Substitutions in a nanobody against a Deinococcus receiver domain

The target was a receiver domain (REC) from Deinococcus, with this sequence: MLPPPPTLSGTARRPLQVLLIDDNLADLLLAREAFAALGEQVGLTSYRSGGAALQALGQANAALPDVVLLDVNMPGLNGFEVLSTLKSDARLRPIPVVMLTTSGSREDVREAYARRANAYLLKSGDFGEFCADIRGFVQFWAGSELPH

The starting nanobody, numbered sequentially rather than by an antibody scheme, was: DVQLVESGGGSVQAGGSLRLSCAASGKTSGINVMGWFRQAPGKEREGVAAGATSSGVTYYADSVKGRFTVSLDNAENTVYLQMNSLKPEDTALYYCAAGVYSYRGNRPDNSFDYWGQGTQVTVSS

The predicted pose of the binder on its target:
């Protein structure tokens, strides 16, 4: 069994900057609650539309996130379209994109990886498990060497 | 098995204030989120403000930030929407909604499971 990623306990390293894109109001609110429980370990920016997120990232002086957490099923510009746009822009492409979604279909999983998603996570139906999943997500990415 | 009853709608001039209330009754012990949506004539329903019942973490649509405040009274299973500095574009039918944390699947518009009948807010210029 591989060891878990290192934990950044007791360091002066900056908080992990996460960009969350999810149009579902209840899911976004519950995700913000799960991230808030982690306090200063993480900085969260969230958008309810892919278009708004891409517009913000397109600004010349935009602060880039360390990792993007992206829902698949969104009206208008869906998650696969957002993923492809992020991965086609040379400045944004190095940013890891993790899908977080209710869709467990094998087709959606294959599509996400074909479009160069870095991981694919299912939203838990249990809130306690969801909070644990978010904690694990932050621990993993905070311990990772990241391009920005 | 959860009923949501809104009150507090009405007519007000631009710049005025209204306070909406929504009480949940019935099988309320699973409600994790409560909030407010609105639908203006000819437009799609949009989320306005919501709060998590356990932590009090809130969400606001950009169009209402700084003017509207959502608050929850968990003892009474009631959510409120304080609406200040009202504008004519705030005119809409306002719905209370509540979500029970459970599998939400492929719901077309959010994880909210229960909805009120709506209360009209009209802001005249």
């Amino acid at each position: 069994m591989l060891p878990p990623p290192p934990t950044l306990s007791g360091t002066a390293r900056r908080p992990l900057q996460v960009l969350l894109i999810d149009d579902n109001l209840a899911d976004l609110l519950l995700a913000r609650e799960a991230f808030a429980a982690l306090g200063e370990q993480v900085g969260l920016t969230s958008y309810r539309s892919g278009g708004a997120a891409l517009q913000a990232l397109g600004q010349a002086n935009a602060a880039l996130p360390d990792v993007v957490l992206l829902d698949v099923n969104m009206p208008g510009l869906n998650g696969f379209e957002v993923l492809s746009t992020l991965k086609s822009d040379a400045r944004l492409r190095p940013i890891p994109v993790v899908m977080l979604t209710t869709s467990g279909s094998r087709e959606d999983v294959r599509e996400a990886y074909a479009r160069r998603a870095n991981a694919y996570l299912l939203k838990s139906g249990d809130f306690g498990e969801f909070c644990a999943d978010i904690r694990g997500f932050v621990q993993f990415w905070a311990g990772s060497e990241l391009p920005h | 098995d959860v009923q949501l009853v809104e009150s507090g709608g009405g007519s007000v001039q631009a710049g005025g204030s209204l306070r909406l209330s929504c009480a949940a009754s019935g099988k309320t012990s699973g409600i994790n989120v409560m909030g407010w949506f609105r639908q203006a004539p000819g437009k799609e329903r949009e989320g306005v403000a919501a709060g998590a019942t356990s932590s009090g973490v809130t969400y606001y649509a950009d169009s209402v930030k700084g003017r509207f405040t959502v608050s929850l009274d968990n003892a009474e299973n009631t959510v409120y929407l304080q609406m200040n500095s009202l504008k004519p574009e705030d005119t809409a039918l306002y719905y209370c909604a509540a979500g029970v944390y459970s599998y939400r699947g492929n719901r077309p518009d959010n994880s909210f499971d229960y909805w009120g009948q709506g209360t009209q807010v009209t802001v005249s210029s």

All structures and binding effects here were predicted from modelled interfaces, not measured.

The first candidate changed the nanobody's glycine 51 to tyrosine and valine 57 to glycine in CDR2, and glycine 105 to asparagine in CDR3. The starting design had no reliable placement on the target, so these residues had no known partners. Relative to it, the substitutions seemed to disfavor complex formation in the model. The placement stayed uncertain, leaving no contacts to explain why.

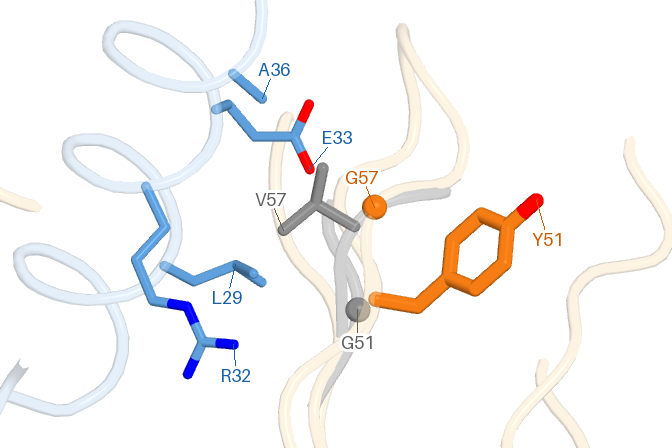
Valine 57 to glycine and glycine 51 to tyrosine near target Leu29, Arg32, Glu33 and Ala36, with old side chains gray, new ones orange and target residues blue. Throughout, dashed lines are the polar contacts of just the one model drawn; some don't hold up in repeat predictions, and the text doesn't count them.

The second candidate, also built on the starting design, changed tyrosine 59 to aspartate in CDR2 and tyrosine 101 to arginine in CDR3. The pair likely made the nanobody a looser binder. Both traded an aromatic ring for a charge, but without a dependable pose neither could be singled out.

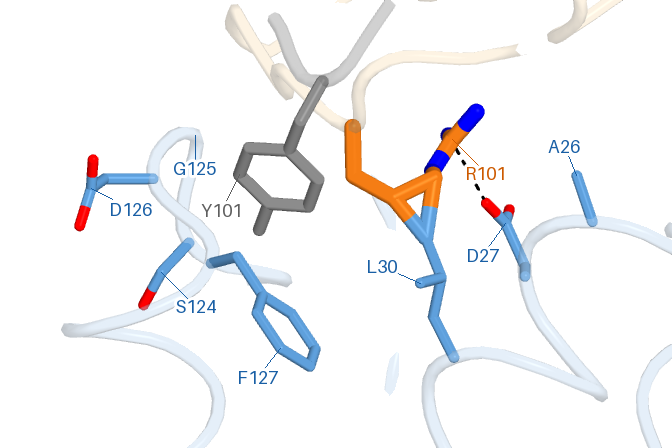
Tyrosine 101 to arginine near target Leu30, Ser124 and Phe127.

Next came asparagine 110 to serine, alone, in CDR3. The model suggested that this left affinity lower than before. The shorter polar side chain brought no settled pose, so the cause was unclear.

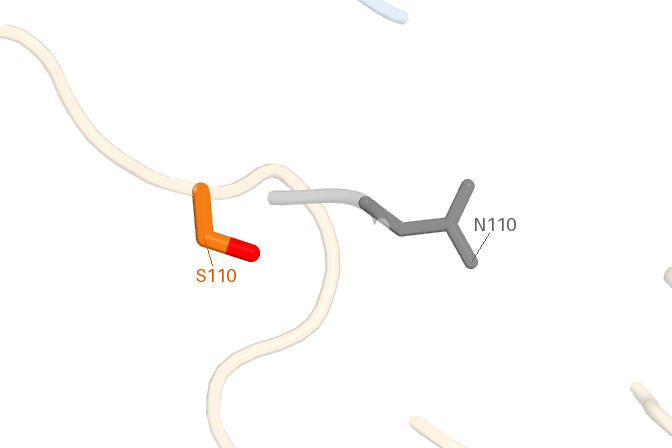
Asparagine 110 to serine in superimposed models, with no target residue near enough to draw.

Alanine 52 to histidine then put a polar ring in place of a methyl group in CDR2. It was a predicted loss for binding, again with no trustworthy contacts to interpret.

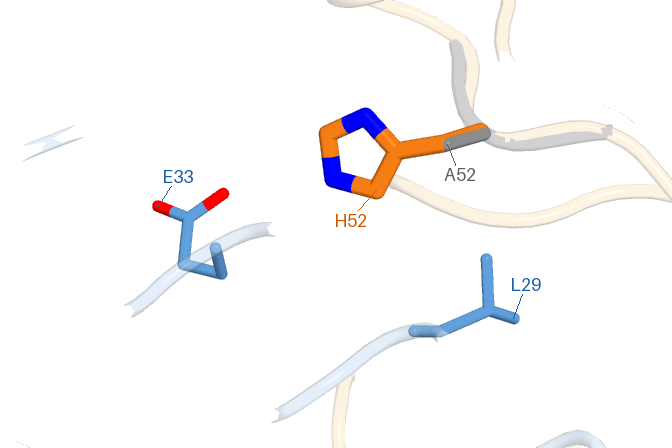
Alanine 52 to histidine in superimposed models, near target Leu29 and Glu33.

The fifth candidate changed serine 111 to tryptophan, placing the largest side chain in CDR3. Compared with the starting design, it seemed to disfavor the modelled complex. The nanobody still found no definite position on the target.

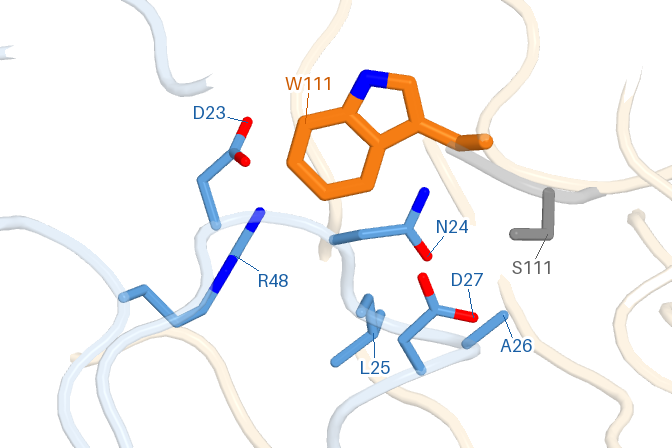
Serine 111 to tryptophan near target Asn24, Leu25, Ala26 and Asp27.

Serine 111 to glycine removed that side chain altogether. This likely made the nanobody a far tighter binder, and it became the best design so far. A confident pose appeared, with Gly111 just grazing target Asn24 and Ala26 while its neighbors Asn110 and Phe112 gripped the helix bearing Leu25. Glycine contributed little contact itself, so it probably let the loop approach closely or adopt a backbone shape that serine and tryptophan resisted.

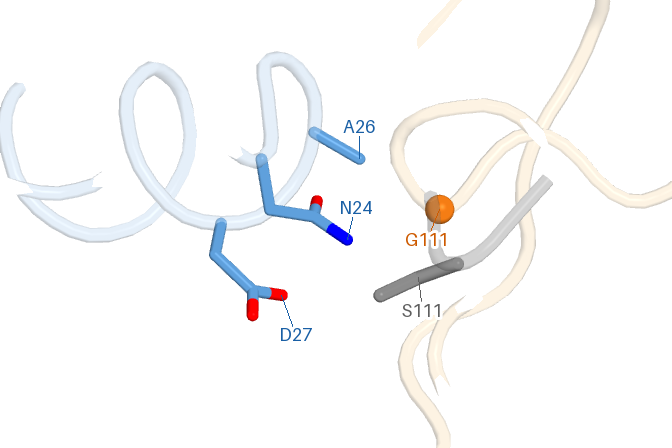
Serine 111 to glycine near target Asn24, Ala26 and Asp27.

On this Gly111 design, the next candidate changed asparagine 110 to aspartate. Asn110 had made backbone-to-backbone hydrogen bonds with target Leu25 and Ala26, rested against Leu25 and hydrogen-bonded to Arg48. The model suggested that affinity ended up far lower than before, and the pose became unreliable. Aspartate has nearly the same shape, so its negative charge, or the loss of the amide's hydrogen-bond donor, was the likely cause.

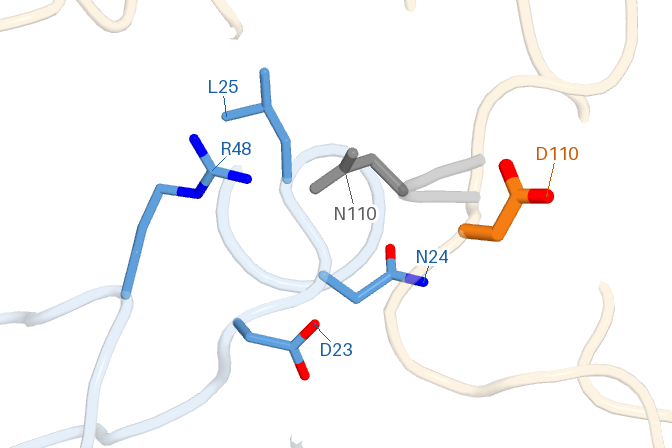
Asparagine 110 to aspartate in superimposed models, near target Asp23, Asn24, Leu25 and Arg48.

The eighth candidate changed glycine 105 to threonine and glycine 111 to leucine. These CDR3 glycines had lightly brushed the target, Gly105 at Thr102 and Gly111 at Asn24 and Ala26. Together the substitutions were a large predicted loss for binding, and no clear pose survived. That fit the idea that position 111 had little room, although the threonine could also have contributed.

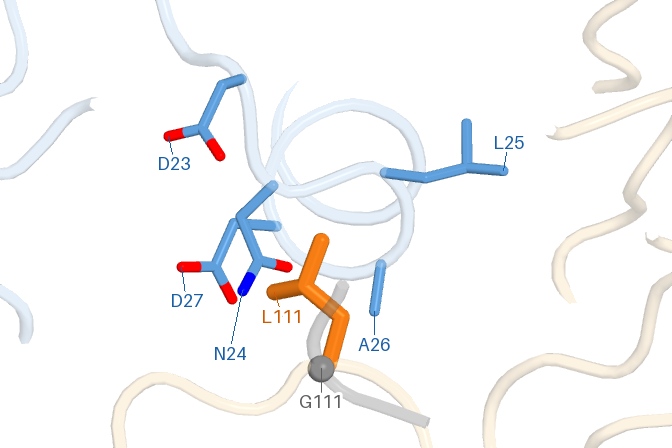
Glycine 111 to leucine in superimposed models, near target Asn24, Leu25 and Ala26.

The following candidate combined valine 33 to proline in CDR1 with tyrosine 101 to threonine and phenylalanine 112 to tryptophan in CDR3. Val33 had lain against target Leu29 and Leu30, and Phe112 against Leu25 and Ala26. Tyr101 had covered Leu30, the stretch from Ser124 to Phe127, and Phe130, and hydrogen-bonded to the Ser124 backbone. Relative to the best design so far, the set seemed to strongly disfavor complex formation in the model. The pose was lost, plausibly because so much hydrophobic packing was disturbed at once.

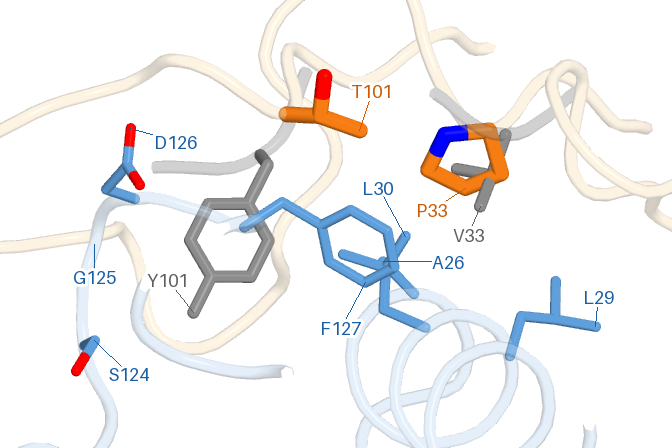
Tyrosine 101 to threonine and valine 33 to proline near target Leu29, Leu30, Ser124 and Phe127.

Tyrosine 103 to serine removed a CDR3 ring that had leaned on target Asp27, Thr102, Lys123 and Ser124. It likely made the binder neither tighter nor looser, and was not kept. Ser103 only skimmed Gly125. The ring's contacts with these polar residues apparently added little, a reminder that touching the target need not mean contributing to binding.

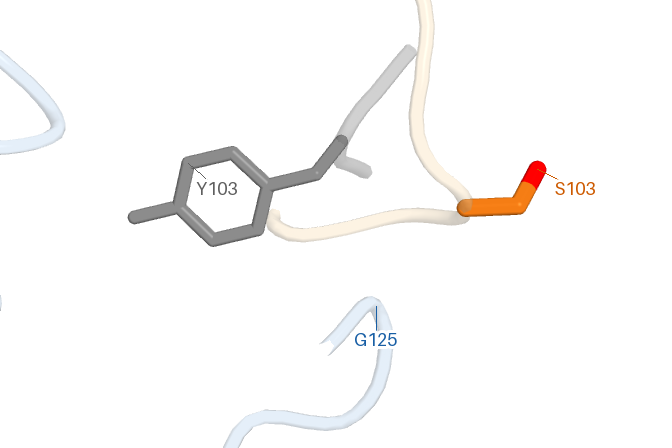
Tyrosine 103 to serine in superimposed models, near target Gly125.

The eleventh candidate changed tyrosine 59 to glutamine, asparagine 110 to methionine and phenylalanine 112 to isoleucine. All the old residues had contacted target Leu25, with Tyr59 and Asn110 also reaching Arg48, and Phe112 reaching Ala26. Modelled affinity came out far lower than before, with no credible pose. Removing both rings and the amide probably dismantled the pocket around Leu25, though their separate shares were unknown.

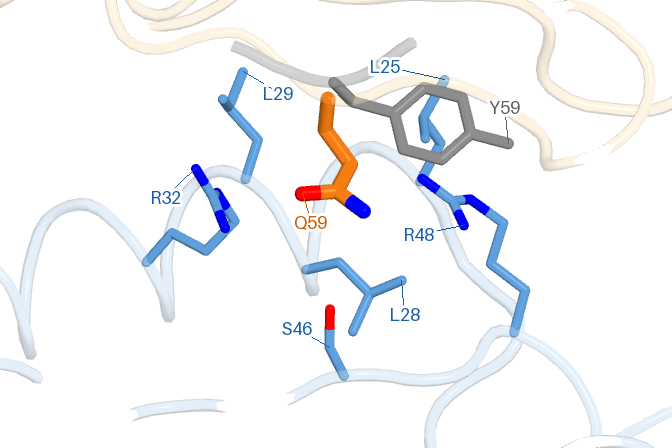
Tyrosine 59 to glutamine near target Leu25, Leu29 and Arg48.

Glycine 99 to histidine was then paired with asparagine 110 to aspartate. Gly99, in CDR3, had made no lasting contact, whereas Asn110 had held target Leu25, Ala26 and Arg48. The pair was a predicted loss for binding. His99 met Ala26 and Asp110 formed a salt bridge with Arg48, but the aspartate also sat near the like charge of target Asp23 and lacked the former backbone bonds. Elsewhere, the nanobody's Arg104 paired with target Asp27 while approaching the positive Lys123, and its Thr58 lost a hydrogen bond to Arg32. The new salt bridges apparently could not repay those costs.

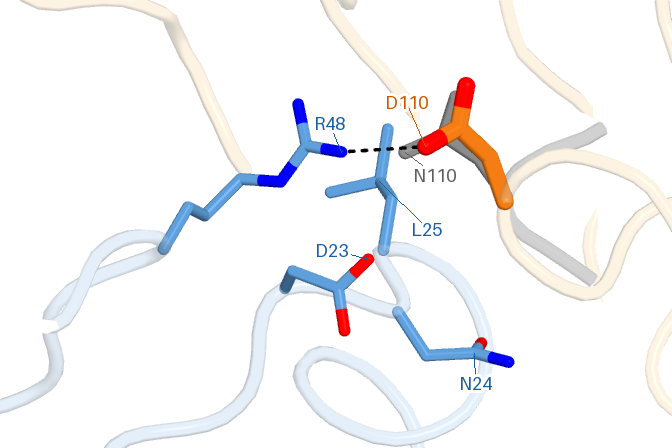
Asparagine 110 to aspartate near target Asp23, Asn24, Leu25 and Arg48.

Another candidate changed tyrosine 59 to phenylalanine, tyrosine 101 to tryptophan and glycine 105 to leucine. Tyr59 had pressed on target Leu25 and Arg48, Tyr101 had bridged Leu30 and the region around Phe127, and Gly105 had grazed Thr102. In the model, the combination seemed to weigh heavily against complex formation. The nanobody could no longer be placed with confidence. Keeping both aromatic positions aromatic was not enough here, perhaps because a hydroxyl was missed or the added bulk did not fit.

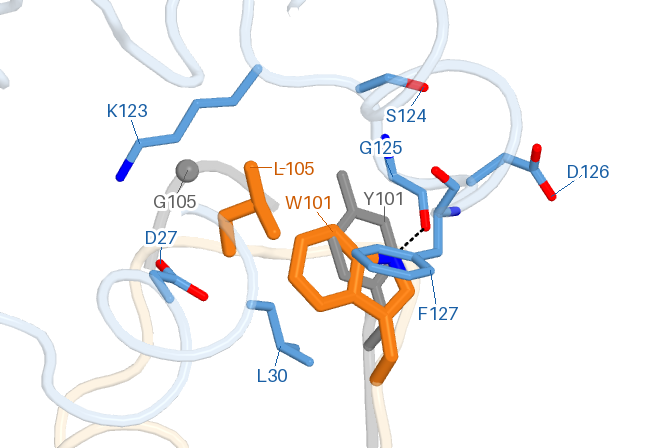
Tyrosine 101 to tryptophan and glycine 105 to leucine near target Leu30, Lys123, Ser124 and Phe127.

The fourteenth candidate changed threonine 58 to lysine in CDR2 and tyrosine 101 to valine. Thr58 had bonded through its backbone to target Arg32, and Tyr101 had spanned Leu30, Ser124 to Phe127, and Phe130. These substitutions likely made a looser binder. Lys58 kept the backbone bond, but Val101 reached only Ala26 and Leu30. Losing the tyrosine's reach and its hydrogen bond to Ser124 was the more plausible cause, although the lysine was not tested alone.

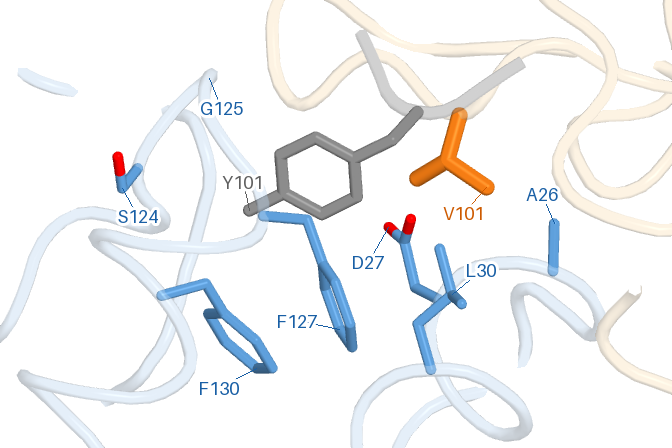
Tyrosine 101 to valine near target Ala26, Leu30, Ser124, Phe127 and Phe130.

Valine 57 to threonine was next combined with asparagine 110 to aspartate. Val57 had packed against target Arg32 and Glu33, and Asn110 had anchored at Leu25, Ala26 and Arg48. The model suggested that this left affinity far lower than before. Thr57 kept the same partners, while Asp110 had only a backbone hydrogen bond to Asn24. The nanobody's Asn106 now met target Asn73, and its Pro108 bonded to the Leu25 backbone, suggesting a shifted CDR3. The aspartate, already damaging alone, was the likely driver.

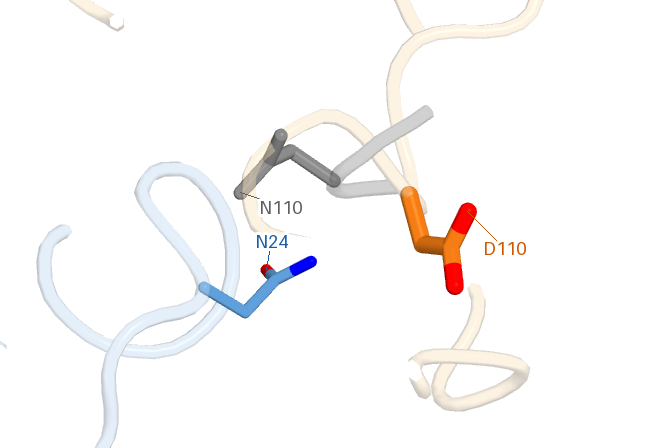
Asparagine 110 to aspartate in superimposed models, near target Asn24.

The sixteenth candidate, still built on the Gly111 design, changed asparagine 32 to methionine in CDR1 and alanine 52 to valine in CDR2. Asn32 had rested on target Leu30, and Ala52 had scarcely reached Glu33. The pair was a predicted gain for binding and became the best design so far. Met32 contacted Phe127 as well as Leu30, and Val52 settled against Leu29 and Glu33. The hydrogen bond to Glu33 passed from the nanobody's Ser54 to Ser55, which no longer packed on it. Both new side chains probably covered more hydrophobic surface, though neither was isolated. Valine may have fit where the larger, polar histidine had not.

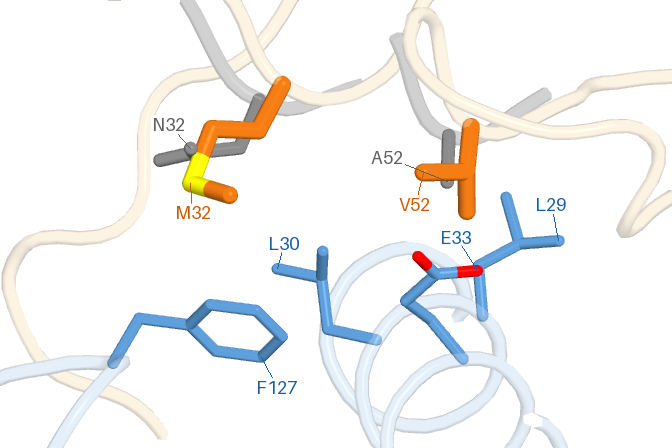
Alanine 52 to valine and asparagine 32 to methionine near target Leu29, Leu30, Glu33 and Phe127.

With Met32 and Val52 carried forward, a candidate changed glycine 105 to histidine, asparagine 110 to valine and phenylalanine 112 to leucine. Gly105 had brushed target Thr102, Asn110 had packed on Leu25 and hydrogen-bonded to Ala26 and Arg48, and Phe112 had covered Leu25 and Ala26. Against the best design so far, these seemed to strongly disfavor the predicted complex. No dependable pose remained. Valine's side chain cannot hydrogen-bond and leucine offers less surface than phenylalanine, so the hold around Leu25 may have failed, with the histidine's role unresolved.

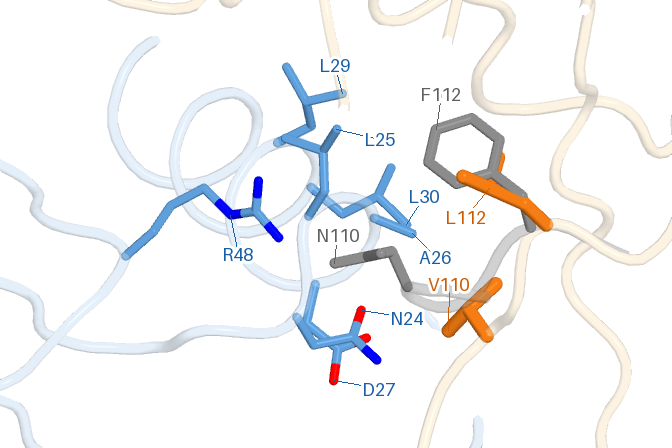
Asparagine 110 to valine and phenylalanine 112 to leucine in superimposed models, near target Leu25, Ala26 and Arg48.

The eighteenth candidate changed threonine 58 to serine, tyrosine 103 to serine and proline 108 to glycine. Thr58 had made its backbone bond to target Arg32, while in this background neither Tyr103 nor Pro108 held a steady contact. The set likely made the nanobody a tighter binder, and it was kept. Ser58 preserved the bond, Ser103 lay against Lys123, and Gly108 made no lasting contact. These small differences did not clearly explain the gain. Ser103 alone had been neutral earlier, and a more flexible CDR3 was only one possible reason.

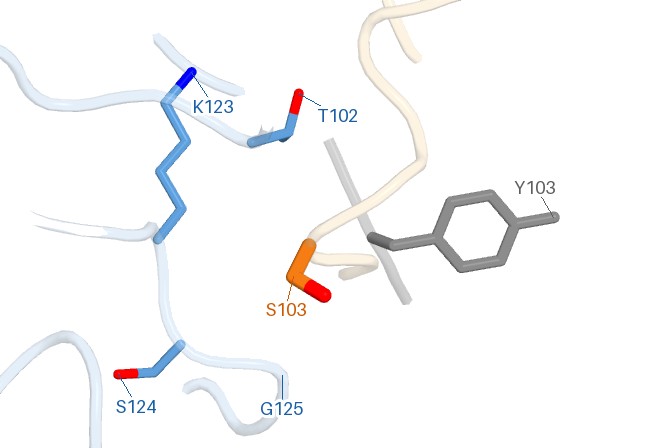
Tyrosine 103 to serine near target Thr102, Lys123, Ser124 and Gly125.

That candidate was the best overall, with a confident interface and far better predicted binding than the starting design. It carried Met32, Val52, Ser58, Ser103, Gly108 and Gly111, in this sequence: DVQLVESGGGSVQAGGSLRLSCAASGKTSGIMVMGWFRQAPGKEREGVAAGVTSSGVSYYADSVKGRFTVSLDNAENTVYLQMNSLKPEDTALYYCAAGVYSSRGNRGDNGFDYWGQGTQVTVSS

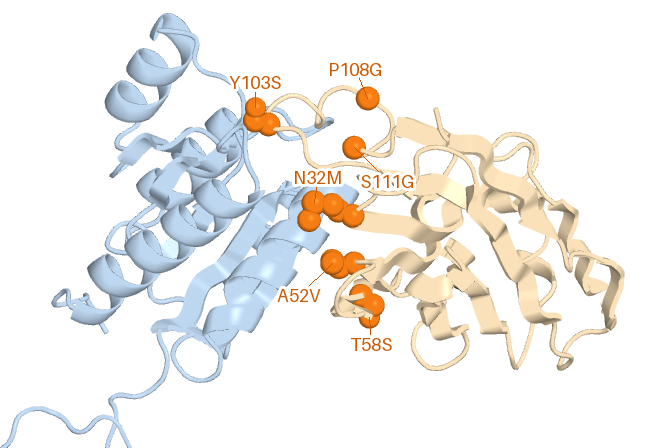
The final complex, with the target pale blue, the nanobody pale orange and the side chains that differ from the start shown as orange spheres.

The predictions favored a binder that wrapped the target helix running from Leu25 to Glu33. Target Leu25 was enclosed by the nanobody's aromatic Tyr59, Phe112 and framework Phe37, together with Asn110, whose neutral amide suited a spot between target Asp23 and Arg48. Beside it, glycine was preferred at position 111. Medium-sized hydrophobic side chains, Met32, Val33 and Val52, covered target Leu29 and Leu30, and Tyr101 extended the interface to the Ser124 loop, Phe127 and Phe130. At the polar edge, the nanobody's Val57 packed on target Arg32 and Glu33, Ser55 hydrogen-bonded to Glu33, and the backbones of Ser58 and Asn106 bonded to Arg32 and Asn24. Position 103 needed no ring.

The predictions argued against a side chain at 111 and against replacing Asn110, even with an aspartate able to reach Arg48. Every candidate that altered Tyr59, Tyr101, Gly105 or Phe112 also fared worse, although those positions were only changed alongside others. Overall, the models favored leaving these anchors in place, keeping CDR3 free to sit close, and adding modest hydrophobic bulk over the target's exposed leucines.